The target is an ABM domain-containing protein from Listeria.

Target sequence: MLHIEARITIKAEQTNAFLQAAQEVIAATRAEVGNHGYELVQSTENETVYYMLEKWEDMDAITKHNESKHFKNFQKLAANFVAKPLEIAVLTPIER

Starting nanobody, numbered sequentially along the chain: EVQLVESGGGLVQAGGSLRLSCVASGIKFKLFYLAWYRQPPGNERDWVATIFNELILYADSVKGRFTVSRDNAKNTLYLQMNSLEPEDTATYYCWDDFRHIWGQGTLVTVSS

Predicted structure:
């Protein structure tokens, strides 16, 4: 089981476009066989900062997700709404 | 072990062009999230450009002058630098944000 924390910083004027695009990619990602969780949350300290909290079976599942049409489509849209590069951490549970 | 090796740095006159390469070795998994950073002499590393599949981003200071690309068959990330200015003088680093790995850097010097 692998966890991903993806920190997403959004241009404030693009927030609605981001949330609309995110709703679609979240629904499609949760339907992927190797996905065990995919949840968008917002920072309490900076309203333009979001985190995607992800749980994946293994690296093969993450690879398939990154190659999926729904994720690639989200990335094409993301060029319009992100303010800076995404920040990614790949993590393992302490007790597996 | 995954390693990143930059090349293509050198001395170039202002207004010139240079193409940097970053070759990955020891790859078990596909490269996903790659970036270029640069460290001017005596300063901190600054972000330059990112490529993550369809997501391509540039720092404002390089937009329109620099282009990032990749060749998946060669496991190579490129940075095409055009219209170079003395302020572009720095050591340029390749970064894998997924694995948190830096290259050793390649020096670019832009003379006036």
């Amino acid at each position: 089981m692998l966890h991903i924390e993806a920190r997403i910083t959004i241009k404030a004027e693009q927030t609605n476009a981001f949330l609309q695009a995110a709703q679609e990619v979240i629904a499609a990602t949760r339907a992927e066989v190797g996905n065990h969780g995919y949840e968008l949350v917002q920072s309490t300290e900076n309203e333009t900062v979001y985190y995607m909290l992800e749980k994946w079976e293994d690296m093969d599942a993450i690879t398939k997700h990154n190659e999926s049409k729904h994720f690639k489509n989200f990335q094409k849209l993301a060029a319009n709404f992100v303010a800076k590069p995404l920040e990614i951490a790949v993590l393992t549970p302490i007790e597996r | 072990e995954v390693q990143l090796v930059e090349s293509g740095g050198g001395l170039v006159q202002a207004g010139g062009s240079l193409r940097l390469s970053c070759v990955a070795s020891g790859i078990k998994f596909k490269l996903f999230y790659l970036a270029w950073y640069r460290q001017p002499p005596g300063n901190e590393r600054d972000w330059v450009a990112t490529i993550f599949n369809e997501l391509i981003l540039y720092a404002d200071s390089v937009k329109g002058r620099f282009t990032v690309s990749r060749d998946n068959a060669k496991n190579t990330l490129y940075l095409q630098m055009n219209s170079l200015e003395p302020e572009d003088t720095a050591t340029y680093y390749c970064w894998d944000d997924f694995r948190h790995i830096w290259g050793q850097g390649t020096l670019v010097t832009v003379s006036s």

All structures and binding effects described here are computed estimates that only experiments could confirm.

What happens when the nanobody takes Asn53 to Asp and Ile56 to Met in CDR2, along with Phe98 to Leu in CDR3?

Predicted binding is greatly reduced. In the baseline, the best design so far, Asn53 hydrogen bonds to the backbone of target Asn66 and lies against Gln75, while Ile56 only grazes Ala79. Phe98 rests on the target's hydrophobic Met59, Ile62 and Val90. The new design has no reliable bound position. A smaller side chain at 98 or a charge at 53 could be responsible, but their effects cannot be separated.

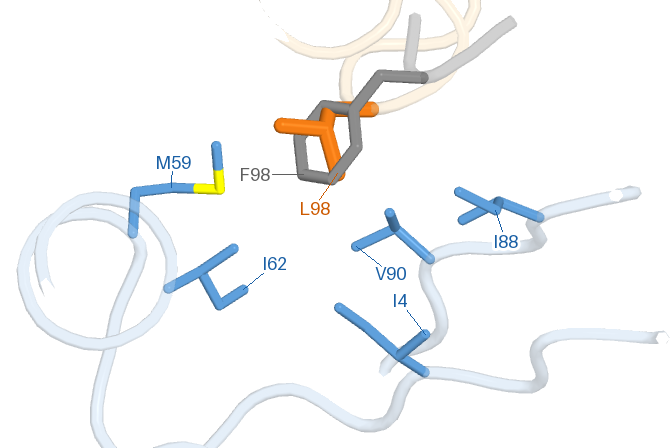
Phe98 to Leu is shown near target Met59, Ile62 and Val90, with the old side chain gray, the new one orange and the target's residues blue. These views use one predicted model apiece and draw its polar contacts as dashes; only those that persist from model to model count as bonds in the text.

How does the design fare with Phe52 to Ile in CDR2?

It ranks far lower, and the complex cannot be modelled with confidence. Phe52 packs against Phe71 on a target helix, and its backbone hydrogen bonds to Gln75. Isoleucine is also hydrophobic, but it is shorter and branches near the backbone, so it probably cannot reproduce the fit between the rings.

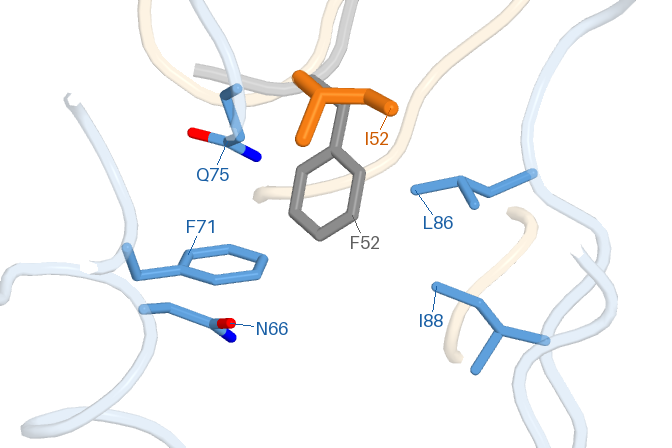
Phe52 to Ile is shown near target Phe71 and Gln75.

What about Phe52 to Leu?

Predicted affinity again decreases sharply, with no dependable binding arrangement. Leucine branches farther from the backbone than isoleucine, so early branching cannot be the whole explanation. Both results suggest that the site beside target Phe71 needs the size or flat face of an aromatic ring.

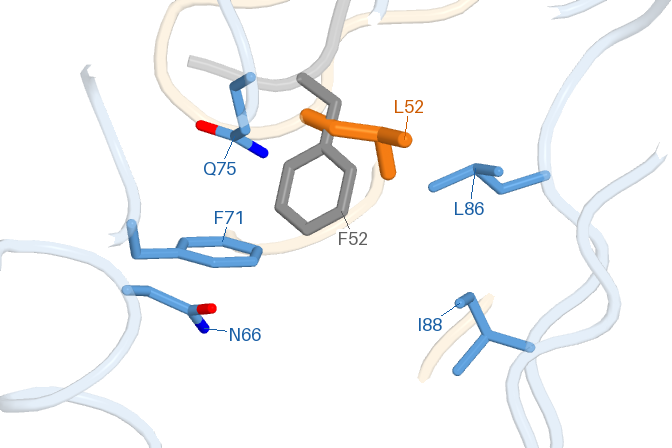
Phe52 to Leu is shown near target Phe71 and Gln75.

What is the effect of Phe29 to Ile in CDR1?

Predicted binding is essentially unchanged, and the baseline stays. Phe29 leans on target Met59, whereas isoleucine keeps no consistent hold on the target. Elsewhere, the nanobody's Thr50 and Leu57 gain contact with target Pro85, which may offset the loss.

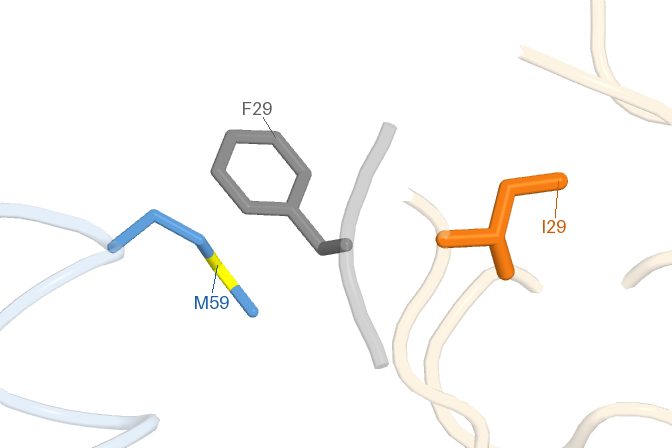
Phe29 to Ile is shown near target Met59.

How do Phe29 to Leu, Asn53 to Asp and Leu57 to Val work together?

The combination is expected to hurt badly, and it has no trustworthy placement on the target. It alters the residues touching target Met59, Asn66 and Gln75, and shortens the CDR2 leucine that reaches Val82. Aspartate at 53 lacks the amide group with which asparagine can donate a hydrogen bond to the Asn66 backbone. That makes it a suspect here and in the first design, though it is never tested alone.

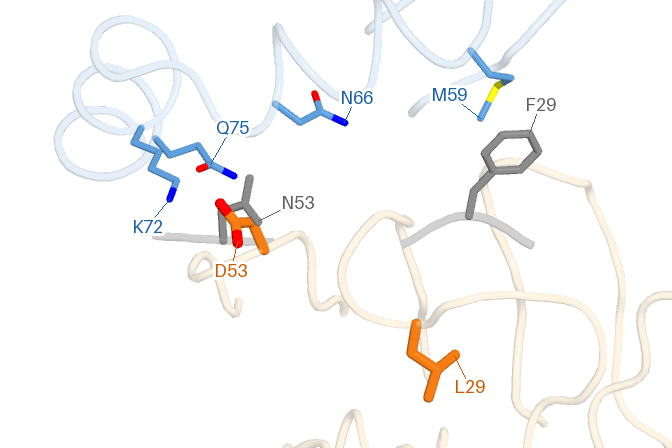
Asn53 to Asp and Phe29 to Leu are shown near target Met59, Asn66 and Gln75.

What follows from Tyr33 to Trp in CDR1, with Glu54 to Ser and Leu57 to Phe in CDR2?

This design ranks much lower, and its binding position is uncertain. Tyr33 hydrogen bonds to the backbone of target Leu86 and packs against Leu86 and Ile88. Tryptophan is bulkier and lacks the hydroxyl. Serine gives up the length and negative charge that suit Glu54 to target Lys72 and Lys76, while phenylalanine adds bulk beside Val82. Any of these could contribute.

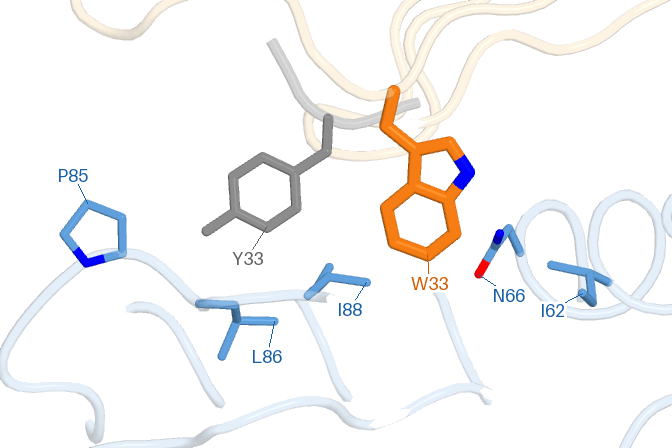
Tyr33 to Trp is shown near target Asn66, Leu86 and Ile88.

Where does a design with Phe32 to Tyr in CDR1, plus Asp97 to Asn and His100 to Ile in CDR3, rank?

It ranks far lower, with no convincing model of the complex. Phe32 lies against target Thr63 and Asn66, and both Asp97 and His100 hydrogen bond to the backbone of Ile88, on a target strand. An isoleucine side chain cannot form such a bond, and asparagine removes a charge. Disturbing this polar attachment is a plausible cause, but the added hydroxyl at 32 could matter too.

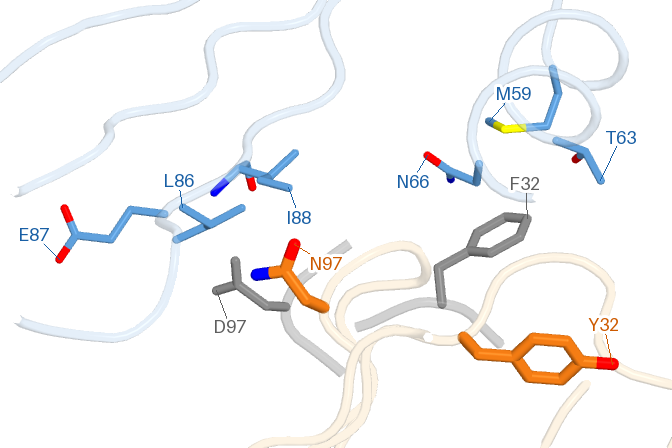
Phe32 to Tyr and Asp97 to Asn are shown near target Thr63, Asn66 and Ile88.

What does Tyr33 to Leu do on its own?

Predicted affinity decreases steeply, and the nanobody has no clear bound position. Leucine offers neither a hydroxyl for the backbone of target Leu86 nor a broad ring to cover Leu86 and Ile88. The site seems to need more than hydrophobicity, although this substitution cannot tell which feature matters more.

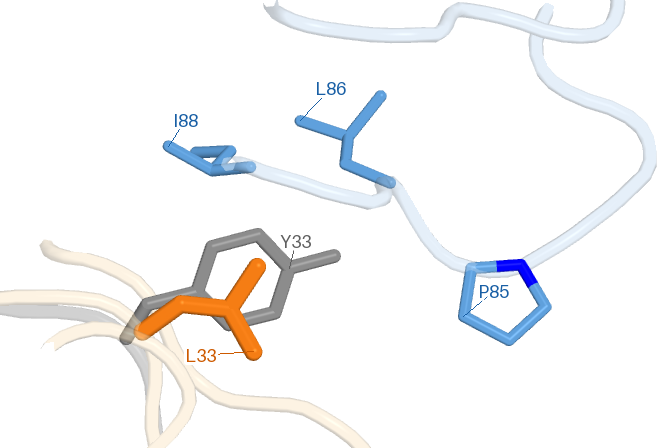
Tyr33 to Leu is shown near target Pro85, Leu86 and Ile88.

How does the design respond to Phe29 to Tyr?

Predicted binding is greatly improved, and this design becomes the baseline. Tyrosine keeps the ring against target Met59 and adds a hydroxyl, with no new hydrogen bond evident at that position. Nearby, the nanobody's Leu31 takes over the packing against target Asn66 from Phe32. CDR1 may be settling differently, but these contacts do not explain so large a gain.

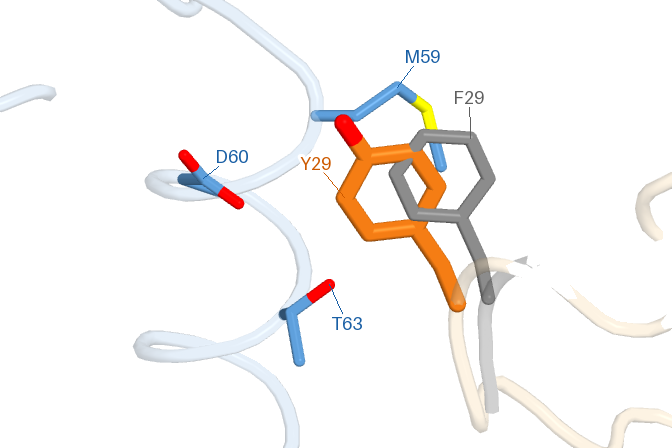
Phe29 to Tyr is shown near target Met59, Asp60 and Thr63.

With Tyr29 in place, what comes of Tyr33 to Arg, Glu54 to Tyr and Leu57 to Phe?

These substitutions are expected to hurt severely, and they leave the binding arrangement unresolved. In this baseline, Tyr33 hydrogen bonds to target Asn66 and packs against Asn66 and Ile88. Glu54 lies along Lys72 and Lys76, with its backbone bonded to Gln75, and Leu57 touches Ala79 and Val82. Arginine brings charge next to hydrophobic Ile88, tyrosine removes the acid beside the lysines, and phenylalanine may crowd its site. No one substitution can be blamed.

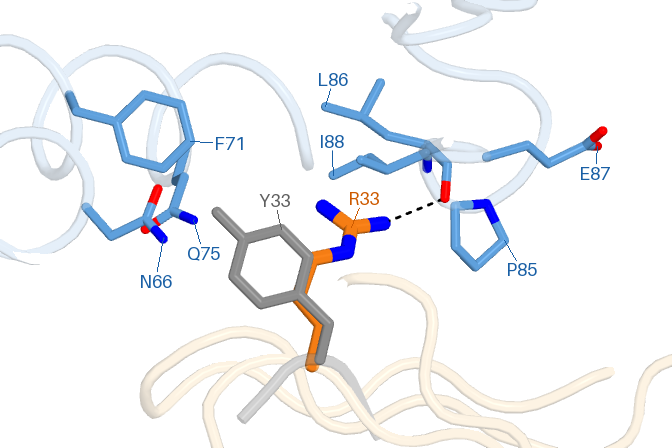
Tyr33 to Arg is shown near target Asn66, Leu86 and Ile88.

What happens with Phe98 to Ile?

Predicted binding is strongly reduced. Phe98 spans target Met59 and Ile62 on a helix and Val90 on a strand, whereas isoleucine merely brushes Ile88 and Val90. A smaller, branched side chain probably cannot fill this hydrophobic patch. That would also fit the earlier design with leucine here.

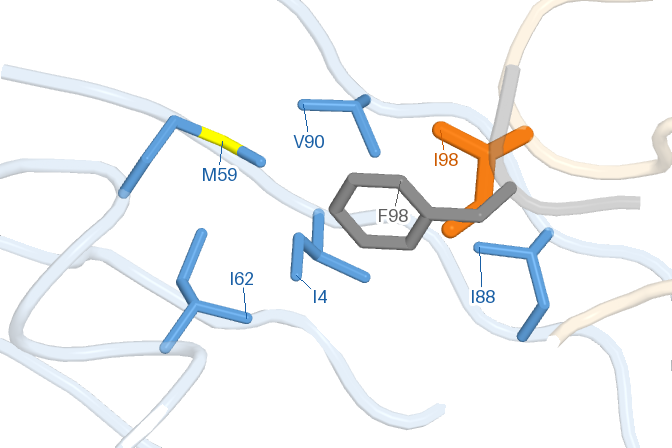
Phe98 to Ile is shown near target Met59, Ile62, Ile88 and Val90.

What is the result of combining Lys30 to Pro in CDR1, Asn53 to Gly and His100 to Lys?

The design ranks higher and becomes the baseline, carrying all three substitutions forward. Lys30 forms a salt bridge with target Glu67 in the starting design but has no lasting contact once Tyr29 is present, and proline now packs against Thr63. Glycine gives up Asn53's hydrogen bonds to the Asn66 backbone and to Gln75, which it only skims. Lys100 keeps the bond to the Ile88 backbone but loses histidine's contact with Ala89.

Meanwhile, the nanobody's Phe32 returns to target Thr63 and Asn66 as Leu31 leaves Asn66. Proline may steady CDR1 and glycine may ease the CDR2 turn, but the credit belongs to the set.

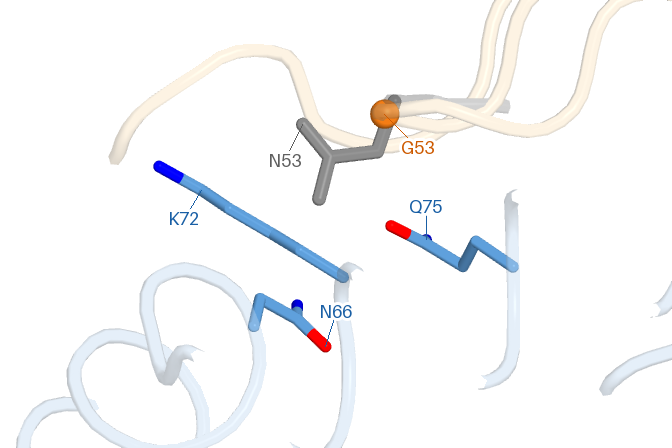
Asn53 to Gly is shown near target Asn66, Lys72 and Gln75.

How do Tyr29 to Thr, Gly53 to Thr and Lys100 to Asn compare with this baseline?

Together they rank much lower. Thr29 scarcely reaches target Met59, and Asn100 loses the hydrogen bond to the Ile88 backbone. Thr53 gains contact with Lys72, but its neighbor Glu54 stops packing against Gln75. The shorter side chains at 29 and 100 may cost more than the new contact supplies, although none of these substitutions is isolated.

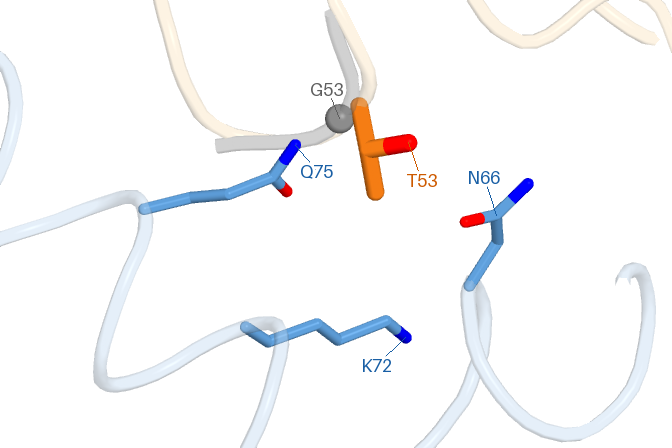
Gly53 to Thr is shown near target Asn66, Lys72 and Gln75.

What does Asp97 to Glu do?

Predicted affinity increases, and Glu97 joins the baseline. By this stage, Asp97 makes only marginal contact with target Ile88. Glutamate hydrogen bonds to that residue's backbone and also packs against it, while the nanobody's Phe52 loses its own contact with Ile88. The extra methylene probably lets the same acidic group reach the strand more comfortably.

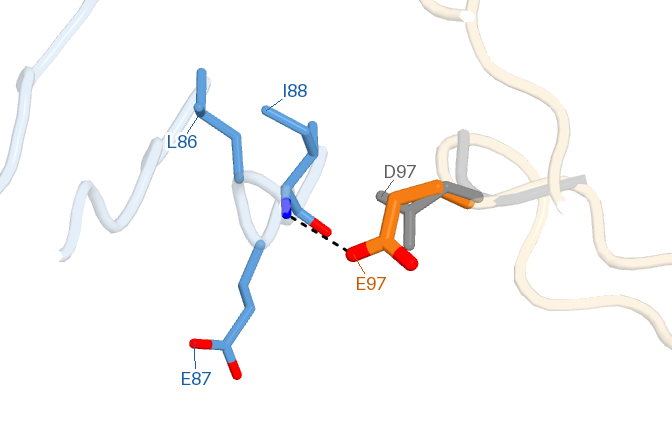
Asp97 to Glu is shown near target Leu86, Glu87 and Ile88.

How does Leu55 to Pro in CDR2 play out?

It is expected to hurt, so Leu55 stays. Leucine covers target Gln75, Ala78 and Ala79, whereas proline touches Lys76 and Ala79. The effects spread, as Phe52 leaves target Phe71, and Tyr33 trades its hydrogen bond and packing at Leu86 for a bond to Asn66. Tyr29 and Phe32 gain contacts with target Asp60 and Glu67, respectively. Proline's constrained backbone may shift the nanobody away from more valuable interactions.

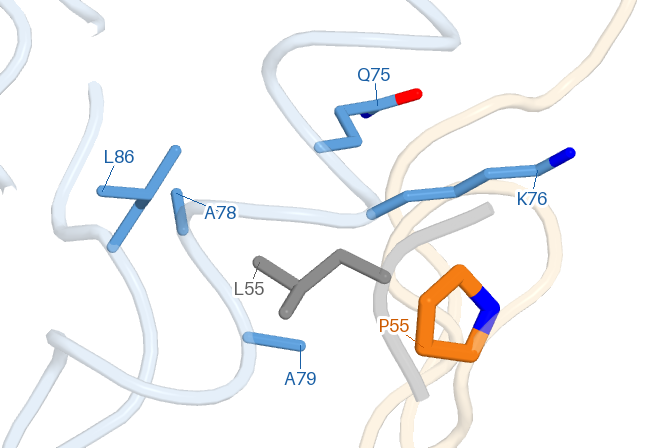
Leu55 to Pro is shown near target Gln75, Lys76, Ala78 and Ala79.

What is the effect of Phe32 to Leu?

Predicted binding is about the same, and the baseline keeps Phe32. Leucine retains the contact with target Asn66 but loses the one with Thr63. The ring appears dispensable here, perhaps because Pro30 also covers Thr63 in the baseline.

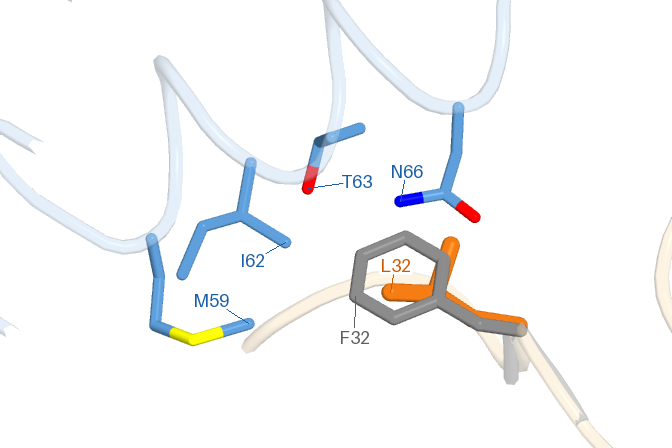
Phe32 to Leu is shown near target Thr63 and Asn66.

Which design is best overall?

It carries Phe29 to Tyr, Lys30 to Pro, Asn53 to Gly, Asp97 to Glu and His100 to Lys. It ranks far higher than the starting nanobody, and its interface is modelled with confidence.

Final sequence: EVQLVESGGGLVQAGGSLRLSCVASGIKYPLFYLAWYRQPPGNERDWVATIFGELILYADSVKGRFTVSRDNAKNTLYLQMNSLEPEDTATYYCWDEFRKIWGQGTLVTVSS

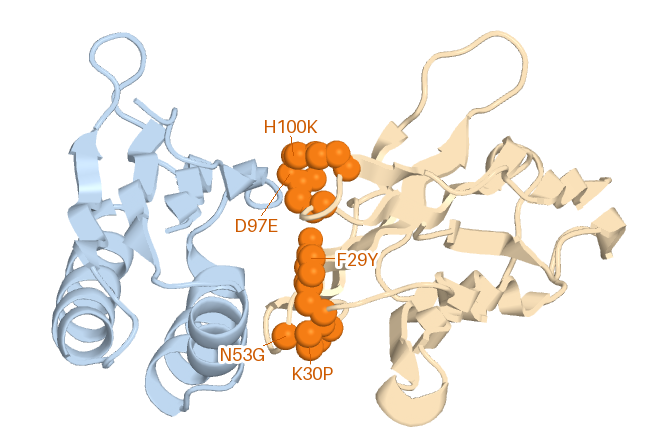
The whole final complex is shown with the target pale blue, the nanobody pale orange and the side chains that differ from the start as orange spheres.

What does this target want from a binder?

The predictions favor aromatic side chains at the main packing sites: Phe52 against target Phe71, Tyr33 on Leu86 and Ile88, and Phe98 beside Val90 and, in the final design, Ile88. Against target Met59, they prefer Tyr29 to phenylalanine or isoleucine. They also favor long polar side chains that reach the Ile88 backbone, as Glu97 and Lys100 do, though Lys100 is supported only in combination with Pro30 and Gly53.

Around these, the best model keeps Glu54 beside target Lys72 and Lys76, Leu55 on Gln75, Ala78 and Ala79, and Leu57 on Ala79, Val82 and Pro85, with framework Trp47 also on Pro85. Position 32 accepts either phenylalanine or leucine. The predictions argue most clearly against replacing the rings at 33, 52 and 98 with smaller aliphatic side chains, and against proline at 55.